The target was an archaeal Roadblock/LAMTOR2 domain-containing protein.

Target sequence: MVVSMGESTEEIIASIMDKIPEIEGIILFDADGNAIVSQTITQMRHAEIAKSAAAMIDVARKLSQSVDKGDASVTYVESEGGFTVVAFAGKKGLLAITGKDATNSLGLIMRNLKLVLSKIK

Starting minibinder sequence: SQLEALKELIKEVEEVKKEYGLPDVPYEVEYDPESGRYKIILYVLKRQRARLSEKEFRRFLRKLWRLARKYNKYGLDVVVVKESDSDEEEEQ

Computed backbone of the complex, before any changes:
């Protein structure tokens, strides 16, 4: 696996956290809700978070298809304490957890999550 | 050695605590047999948390996160637990 000339998956995910200061955590997970790589600034229940994110992807895809917009690629939840932004492609999803001050960074965050997902194989 | 790296990490964690006005945040060191890693666990109390704005506290946490990455190769980690994180004691 390390024979690629690029960064490891863990390093790529960590670089997003370094680049975007509003991000408090990033979790890569599979379609079954298993956390593959997790980077968070406080202790979190990564497995429970990944399960919830996978369920959210499933519903987001059904909704997008039900309104004839095709397959979904990103969704987010705005909460009292901040945002949970989830991008997904194929059988993988990438989630970012942020504080309340990420409102103006959501577009940047979504674009970075999608880009990183395209590099992970 | 892992022990020497742990002593160095503790010193750096104490420096970060002082930088952010949190010298009195307690910690403990825990060994996780499943991962084979040692964790420095900081327990931030409500009164300590209140000393910092949300952005300042996040900068503190991010600095500890970067520090943990520096020592990851030695099997060491830093974890922060907040008093109000979904514990039953919060009812009172």
């Amino acid at each position: 696996m390390v024979v690629s000339m690029g960064e490891s998956t863990e390093e790529i995910i960590a670089s997003i956290m370094d680049k975007i200061p509003e991000i408090e955590g990033i979790i890569l997970f599979d379609a079954d809700g298993n956390a593959i790589v997790s980077q968070t600034i406080t202790q979190m229940r990564h497995a429970e978070i990944a399960k919830s994110a996978a369920a959210m992807i499933d519903v987001a895809r059904k909704l997008s298809q039900s309104v004839d917009k095709g397959d979904a690629s990103v969704t987010y939840v705005e909460s009292e304490g901040g945002f949970t932004v989830v991008a997904f492609a194929g059988k993988k999803g990438l989630l970012a957890i942020t504080g309340k001050d990420a409102t103006n960074s959501l577009g940047l965050i979504m674009r970075n999550l999608k880009l990183v997902l395209s590099k992970i194989k | 050695s892992q022990l020497e790296a742990l002593k160095e990490l503790i010193k750096e964690v104490e420096e970060v605590k002082k930088e952010y006005g949190l010298p009195d945040v307690p910690y403990e060191v825990e060994y996780d047999p499943e991962s084979g890693r040692y964790k420095i666990i900081l327990y931030v109390l409500k009164r300590q948390r209140a000393r910092l704005s949300e952005k300042e506290f996040r900068r503190f946490l991010r600095k500890l996160w970067r520090l943990a990455r520096k020592y990851n190769k030695y099997g060491l980690d830093v974890v922060v637990v907040k008093e109000s994180d979904s514990d039953e004691e919060e009812e009172q």

All structures and changes in binding described here were computational predictions, untested at the bench.

## Step 1: Positions 61 and 76

With alanine in place of the binder's Leu61 and valine in place of Leu76, the design far outperformed the starting sequence in silico and became the parent sequence. Leu61, on helix 3, had packed against target Ile41 and Thr42; alanine touched only Ile41. Binder Phe57 and Val80 now reached Thr42, and Glu54 formed a salt bridge with target Lys100. The smaller side chain may have let the surfaces settle together, although Val76, away from the interface on strand 3, could also have contributed.

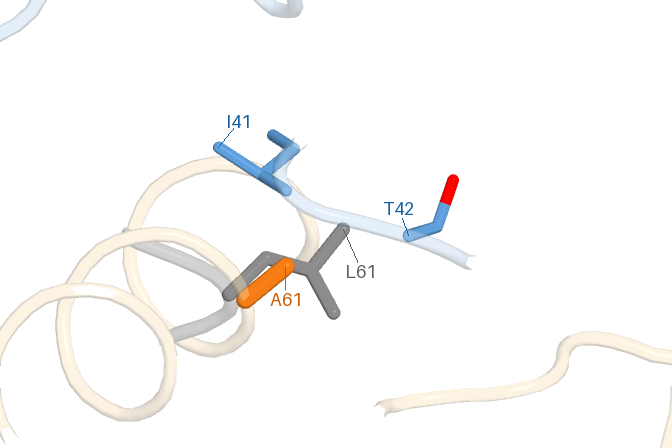
Alanine in place of Leu61 near target Ile41 and Thr42, with the old side chain gray, the new one orange and target residues blue. The close-ups each come from a single predicted structure, whose polar contacts are dashed; the discussion ignores those that don't recur across predictions.

## Step 2: Positions 54, 55, 62 and 66

Tyrosine in place of Glu54, alanine in place of Lys55, methionine in place of Arg62 and histidine in place of Arg66 left predicted binding about level, and the parent sequence stood. Methionine still packed on target Ile41 but could not reproduce arginine's hydrogen bonds to the Met17 and Ile23 backbone. Ala55 lost target Asp101, and His66 met target Asp18 through a hydrogen bond instead of a salt bridge. Tyr54 exchanged target Lys100 for Glu24 and Gly99, perhaps offsetting these losses.

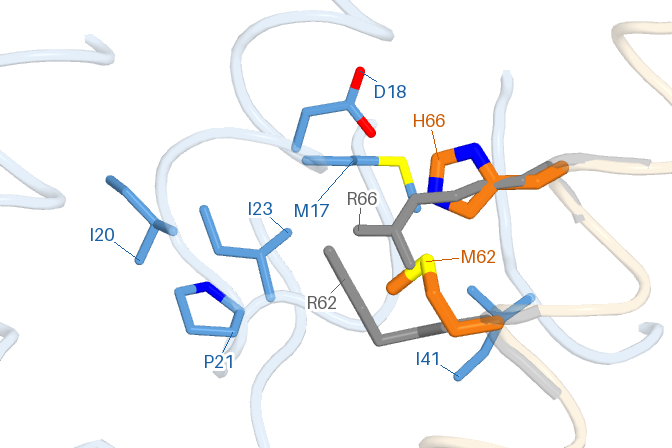
Methionine in place of Arg62 and histidine in place of Arg66, near target Met17, Asp18 and Ile41.

## Step 3: Positions 62, 79 and 90

Phenylalanine in place of Arg62, asparagine in place of Val79 and tryptophan in place of Glu90 were predicted to diminish binding greatly. Phe62 rested on target Met17, lacking both the backbone hydrogen bonds and the Ile41 contact that even methionine had kept. Asn79 only grazed target Gln43, the Glu54 salt bridge disappeared, and Trp90 lay outside the interface.

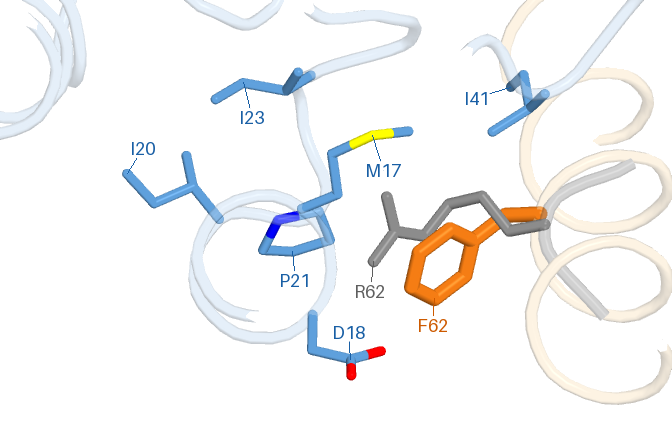
Phenylalanine in place of Arg62, near target Met17, Ile23 and Ile41.

## Step 4: Positions 61, 65, 79 and 82

A variant with serine in place of Ala61, phenylalanine in place of Trp65, tyrosine in place of Val79 and leucine in place of Lys82 underperformed severely in silico. No reliable complex emerged. In the parent sequence, Trp65 covered target Ala14, Met17, Asp18 and Ile41 and hydrogen-bonded to Gln39. Phenylalanine, smaller and without a donor, was one plausible cause.

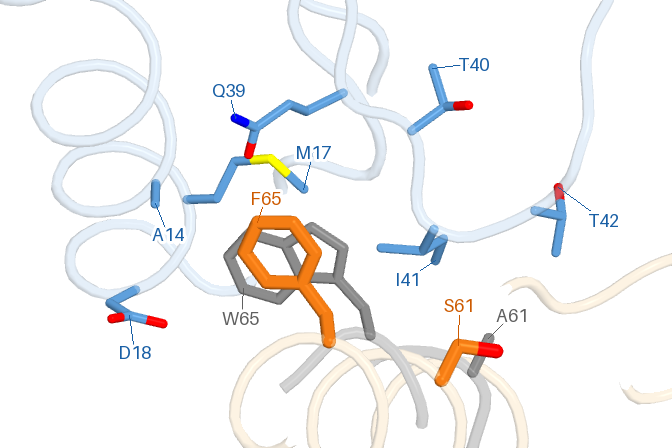
Phenylalanine in place of Trp65 and serine in place of Ala61, near target Met17, Gln39 and Ile41.

## Step 5: Positions 61, 65, 79 and 80

Methionine in place of Ala61, histidine in place of Trp65, leucine in place of Val79 and isoleucine in place of Val80 sharply diminished predicted binding. The binder's placement became uncertain. Histidine offered less nonpolar surface than tryptophan, while the other changes added bulk beside target residues 41 to 43, where Val80 had paired backbone to backbone with Gln43.

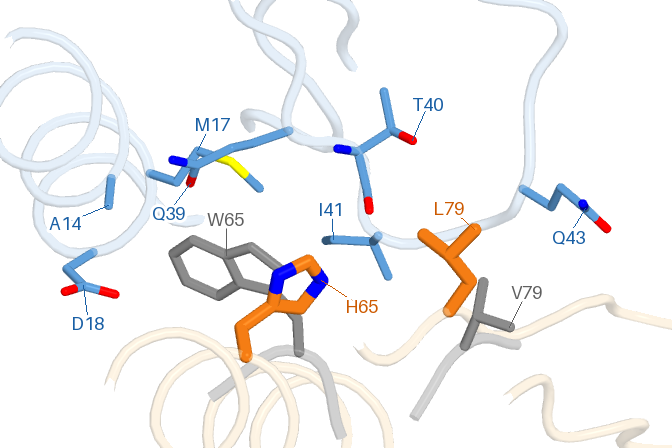
Histidine in place of Trp65 and leucine in place of Val79, near target Met17, Ile41 and Gln43.

## Step 6: Positions 58, 62, 66 and 91

Given methionine in place of Arg58, asparagine in place of Arg62, lysine in place of Arg66 and tyrosine in place of Glu91, the binder underperformed heavily in silico. It found no dependable orientation. Arg58 had formed salt bridges with target Glu24 and Asp101 and a hydrogen bond to the Pro21 backbone, none of which a methionine side chain could supply. Asparagine may also have been too short at 62.

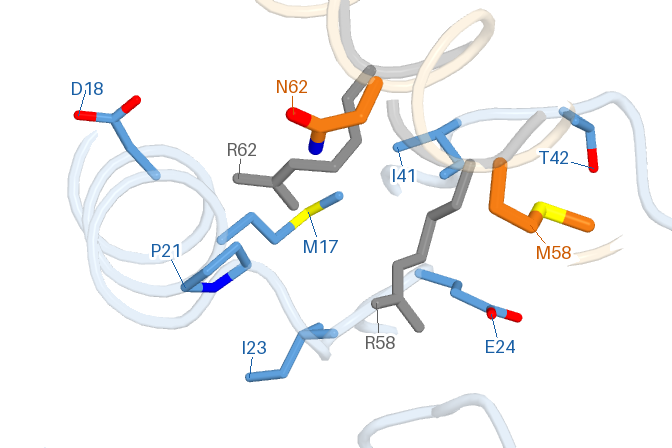
Methionine in place of Arg58 and asparagine in place of Arg62, near target Pro21, Ile23 and Glu24.

## Step 7: Positions 55, 61 and 69

Serine in place of Lys55, isoleucine in place of Ala61 and lysine in place of Arg69 were expected to diminish binding markedly. The complex could not be modelled with confidence. Lys55 had touched target Asp101, and Arg69 target Ala14. Since step 2 had tolerated the loss of Lys55 and the change at 69 preserved charge, crowding by Ile61 seemed the likeliest explanation.

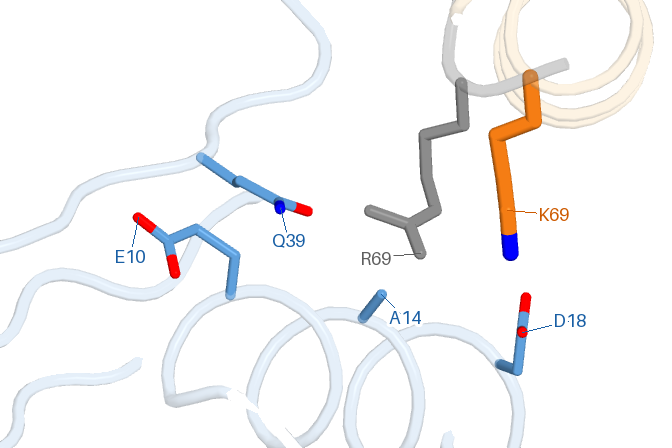
Lysine in place of Arg69, near target Ala14 and Asp18.

## Step 8: Positions 54, 57, 66 and 90

Combining isoleucine in place of Glu54, arginine in place of Phe57, histidine in place of Arg66 and histidine in place of Glu90 greatly diminished predicted binding. Ile54 lost target Lys100, Arg57 lost target Thr42, and His90 made no lasting contact. His66 hydrogen-bonded to target Asp18 as in step 2, which pointed suspicion toward positions 54 and 57.

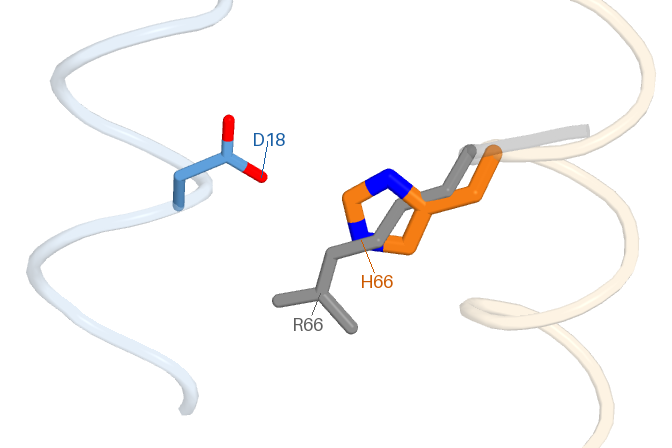
Histidine in place of Arg66, beside target Asp18.

## Step 9: Positions 7, 59, 61 and 83

The design carrying glutamate in place of Lys7, lysine in place of Arg59, leucine in place of Ala61 and arginine in place of Glu83 underperformed by a wide margin in silico. Of these residues only Leu61 touched the target, regaining Thr42. Meanwhile binder Phe57 and Val80 lost their packing on Thr42, and Val79 its packing on target Gln43. This near reversal of step 1 suggested that leucine propped the surfaces apart.

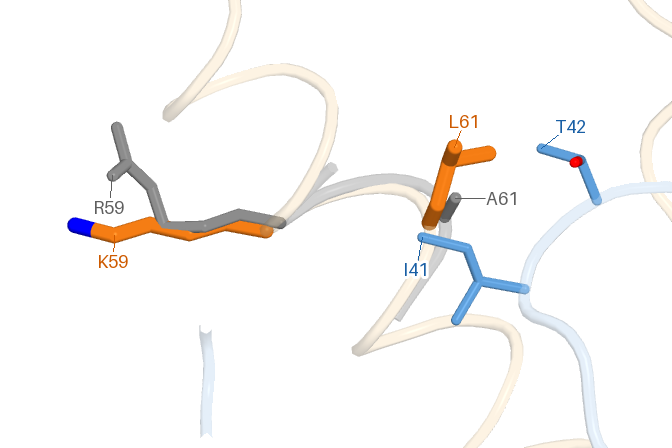
Leucine in place of Ala61 and lysine in place of Arg59, with target Ile41 and Thr42.

## Step 10: Positions 26, 62, 68 and 89

Lysine in place of Pro26, lysine in place of Arg62, serine in place of Ala68 and serine in place of Glu89 were predicted to boost binding, giving a new parent sequence. Lys62 kept the packing on target Ile41 and the hydrogen bonds to the Met17 and Ile23 backbone, and added bonds to the Ile20 and Pro21 backbone. Its compact ammonium group probably suited the carbonyls gathered where the target helix turned into a loop. The other changes lay off the interface, though indirect effects remained possible.

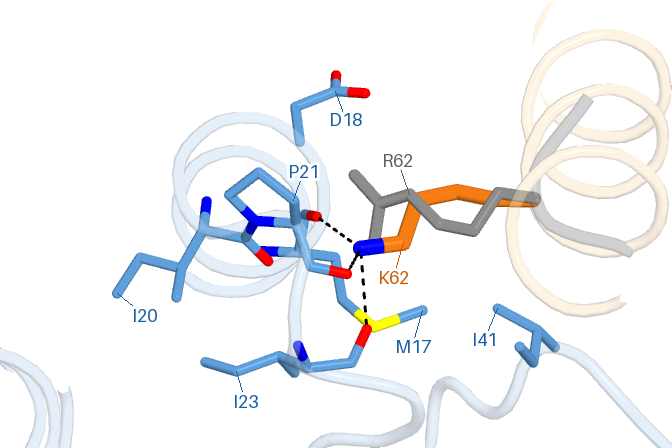
Lysine in place of Arg62, near target Met17, Ile20, Pro21 and Ile23.

## Step 11: Positions 61, 62 and 69

Predicted binding diminished steeply with valine in place of Ala61, phenylalanine in place of Lys62 and lysine in place of Arg69. No convincing binding mode remained. Phenylalanine could not donate lysine's hydrogen bonds to the target backbone, and branched valine may have crowded target Ile41. Lys69, shared with step 7, could not be excluded as a cause.

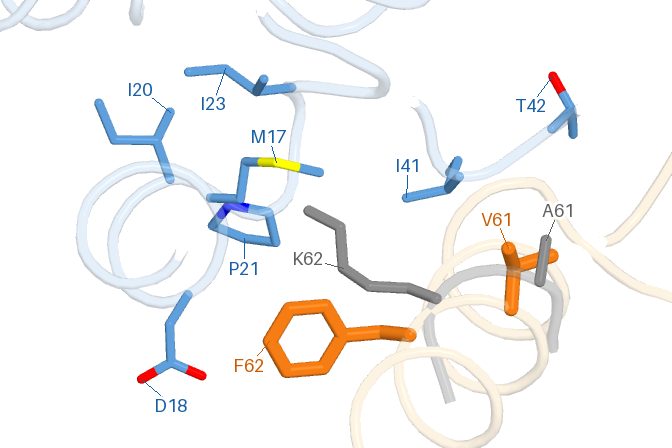
Phenylalanine in place of Lys62 and valine in place of Ala61, near target Met17, Ile23 and Ile41.

## Step 12: Positions 41, 64 and 91

With serine in place of the binder's own Ile41, isoleucine in place of Leu64 and isoleucine in place of Glu91, the design outperformed the parent sequence in silico and replaced it. These positions, on strand 2 and helices 3 and 4, had no lasting contact with the target before or after, so the interface did not explain the gain.

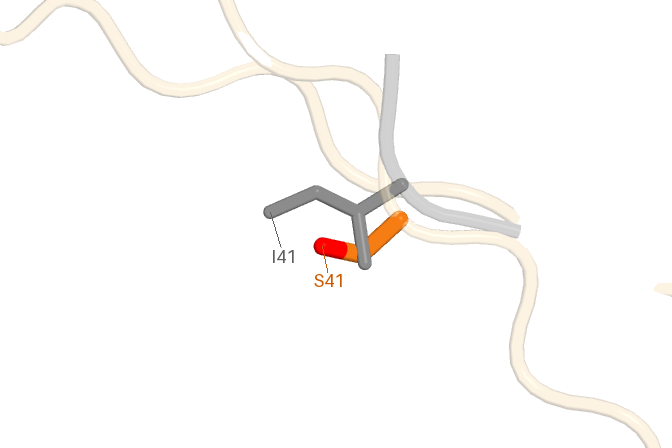
Serine in place of binder Ile41, with no target residue near enough to show.

## Step 13: Positions 39, 55 and 65

Tyrosine in place of the binder's Lys39, asparagine in place of Lys55 and tyrosine in place of Trp65 diminished predicted binding. Tyr65 retained the hydrogen bond to target Gln39 and packed on Met17 and Ile41, but lost Ala14 and Asp18, suggesting that a single ring covered too little of the target helix. Tyr39 gave up a marginal contact with target Gln43, and Asn55 only brushed target Asp101.

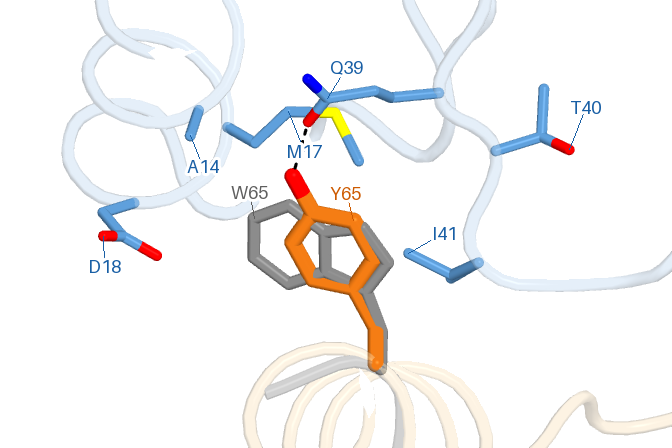
Tyrosine in place of Trp65, near target Ala14, Met17, Asp18 and Gln39.

## Step 14: Positions 57, 61, 66 and 80

Methionine in place of Phe57, isoleucine in place of Ala61, tyrosine in place of Arg66 and methionine in place of Val80 made the binder underperform drastically in silico. Its position on the target was unresolved. The changes reshaped much of the surface that had met target Ile41 and Thr42 and removed the charge opposite Asp18; either could have been responsible.

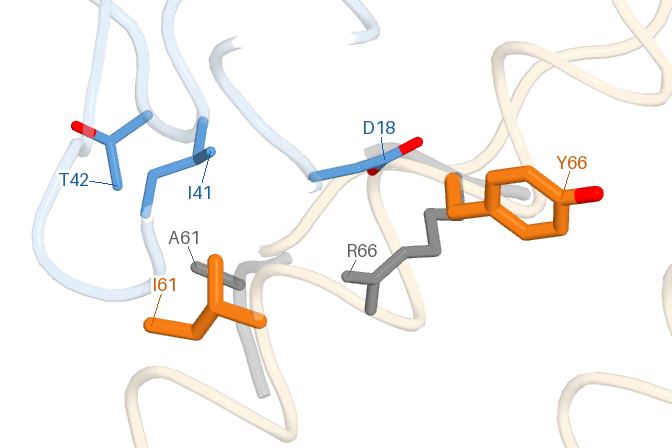
Isoleucine in place of Ala61 and tyrosine in place of Arg66, near target Asp18, Ile41 and Thr42.

## Step 15: Positions 39, 54 and 61

Arginine in place of the binder's Lys39, isoleucine in place of Glu54 and phenylalanine in place of Ala61 were predicted to diminish binding strongly. Phe61 reached target Ile41 and Thr42 while binder Phe57 lost Thr42, echoing the apparent obstruction by leucine. Ile54 again forfeited the salt bridge to target Lys100, and Arg39, like lysine, merely skimmed target Gln43.

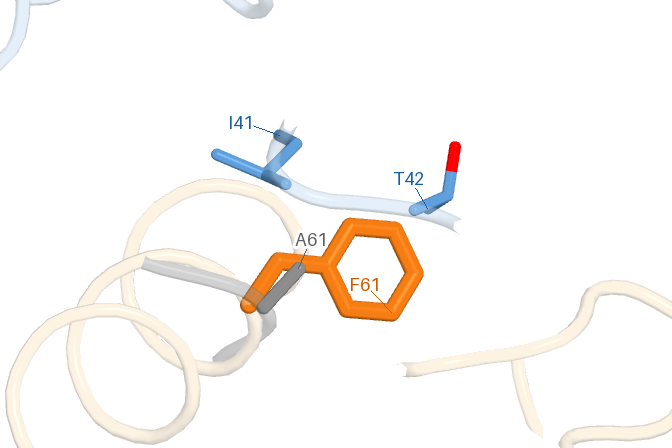
Phenylalanine in place of Ala61, beside target Ile41 and Thr42.

## Step 16: Positions 58, 61, 69 and 81

A design with glutamine in place of Arg58, glycine in place of Ala61, valine in place of Arg69 and alanine in place of Val81 greatly underperformed in silico. Neutral Gln58 hydrogen-bonded to target Glu24 but lost the salt bridges. Gly61 scarcely reached target Ile41, which binder Trp65 also lost, hinting that position 61 could be too small as well as too large. Val69 left target Ala14, and Ala81 hardly met target Gln43.

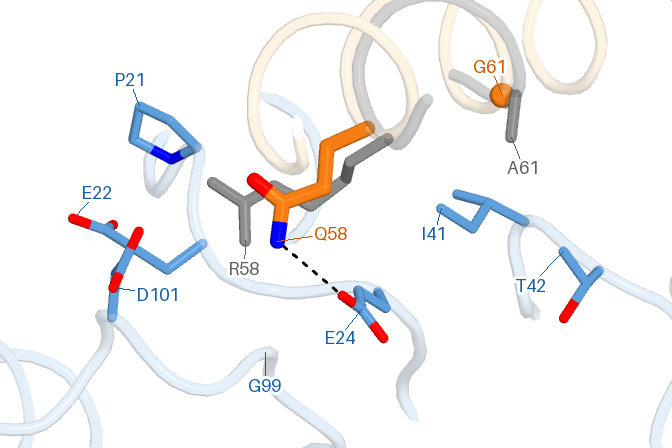
Glutamine in place of Arg58 and glycine in place of Ala61, near target Glu24, Ile41 and Asp101.

## Step 17: Positions 9 and 17

Alanine in place of the binder's Leu9 and methionine in place of its Lys17 diminished predicted binding. Both sat on helix 1, clear of the target, so contacts offered no explanation. Shortening the leucine might have loosened the binder's own fold.

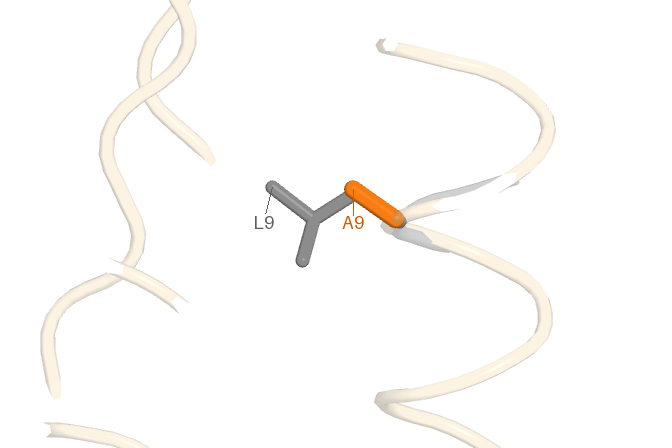
Alanine in place of Leu9, too distant for any target residue to appear.

## Step 18: Positions 55, 66 and 81

With arginine in place of Lys55, proline in place of Arg66 and isoleucine in place of Val81, the binder substantially underperformed in silico. Pro66 abandoned target Asp18, and neighboring Trp65 lost both its packing on Asp18 and its hydrogen bond to target Gln39. Proline, lacking a backbone NH, probably distorted helix 3. Arg55 made only glancing contact with target Asp101, while Ile81 still packed on target Gln43.

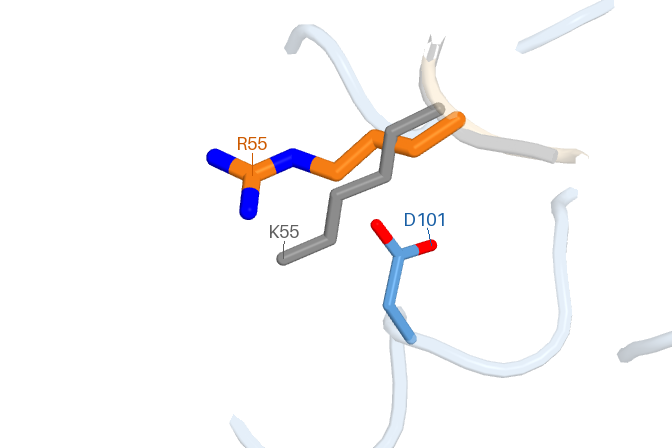
Arginine in place of Lys55, beside target Asp101.

## Step 19: Positions 7, 53, 62 and 90

Arginine in place of Lys7, threonine in place of Ser53, histidine in place of Lys62 and leucine in place of Glu90 were predicted to diminish binding. His62, the only one touching the target, kept Ile41 and the Met17 hydrogen bond but lost the bonds to Ile20, Pro21 and Ile23. The shorter, stiffer side chain apparently reached less of the loop.

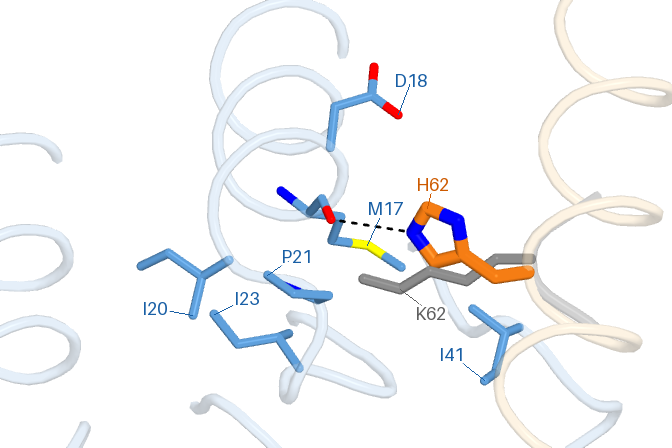
Histidine in place of Lys62, near target Met17, Ile20, Pro21 and Ile23.

## What the target favored

The best design came from step 12, carried the changes of steps 1, 10 and 12, and far outperformed the starting sequence in silico.

Final sequence: SQLEALKELIKEVEEVKKEYGLPDVKYEVEYDPESGRYKISLYVLKRQRARLSEKEFRRFAKKIWRLSRKYNKYGVDVVVVKESDSDESEIQ

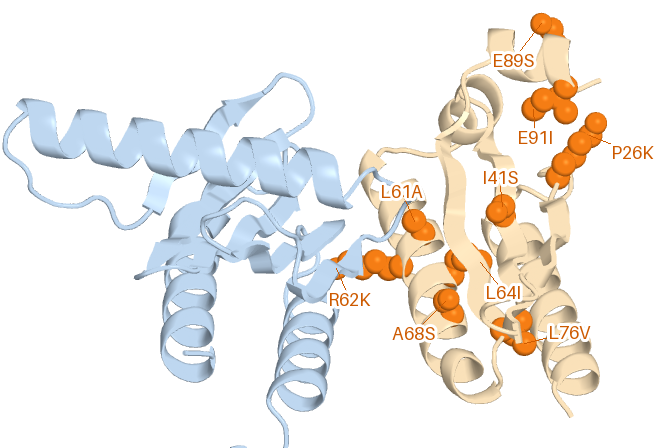
The final complex, with the target pale blue, the binder pale orange and side chains differing from the start as orange spheres.

Because changes always came in groups, individual preferences were inferences. Along binder helix 3, the predictions favored arginine at 58 between target Glu24 and Asp101, lysine at 62 against the backbone from Met17 to Ile23, and tryptophan at 65 spanning Ala14, Met17 and Ile41 while bonding to Gln39. Alanine at 61 appeared to leave room for binder Phe57 and the strand from Val79 to Lys82 to meet target Thr42 and Gln43. Binder Glu54 and Arg66 added flanking salt bridges to target Lys100 and Asp18, though these seemed more replaceable.

The predictions disfavored designs with anything larger or smaller than alanine at 61, a neutral residue at 58, phenylalanine at 62, a smaller ring at 65, or proline within the binding helix.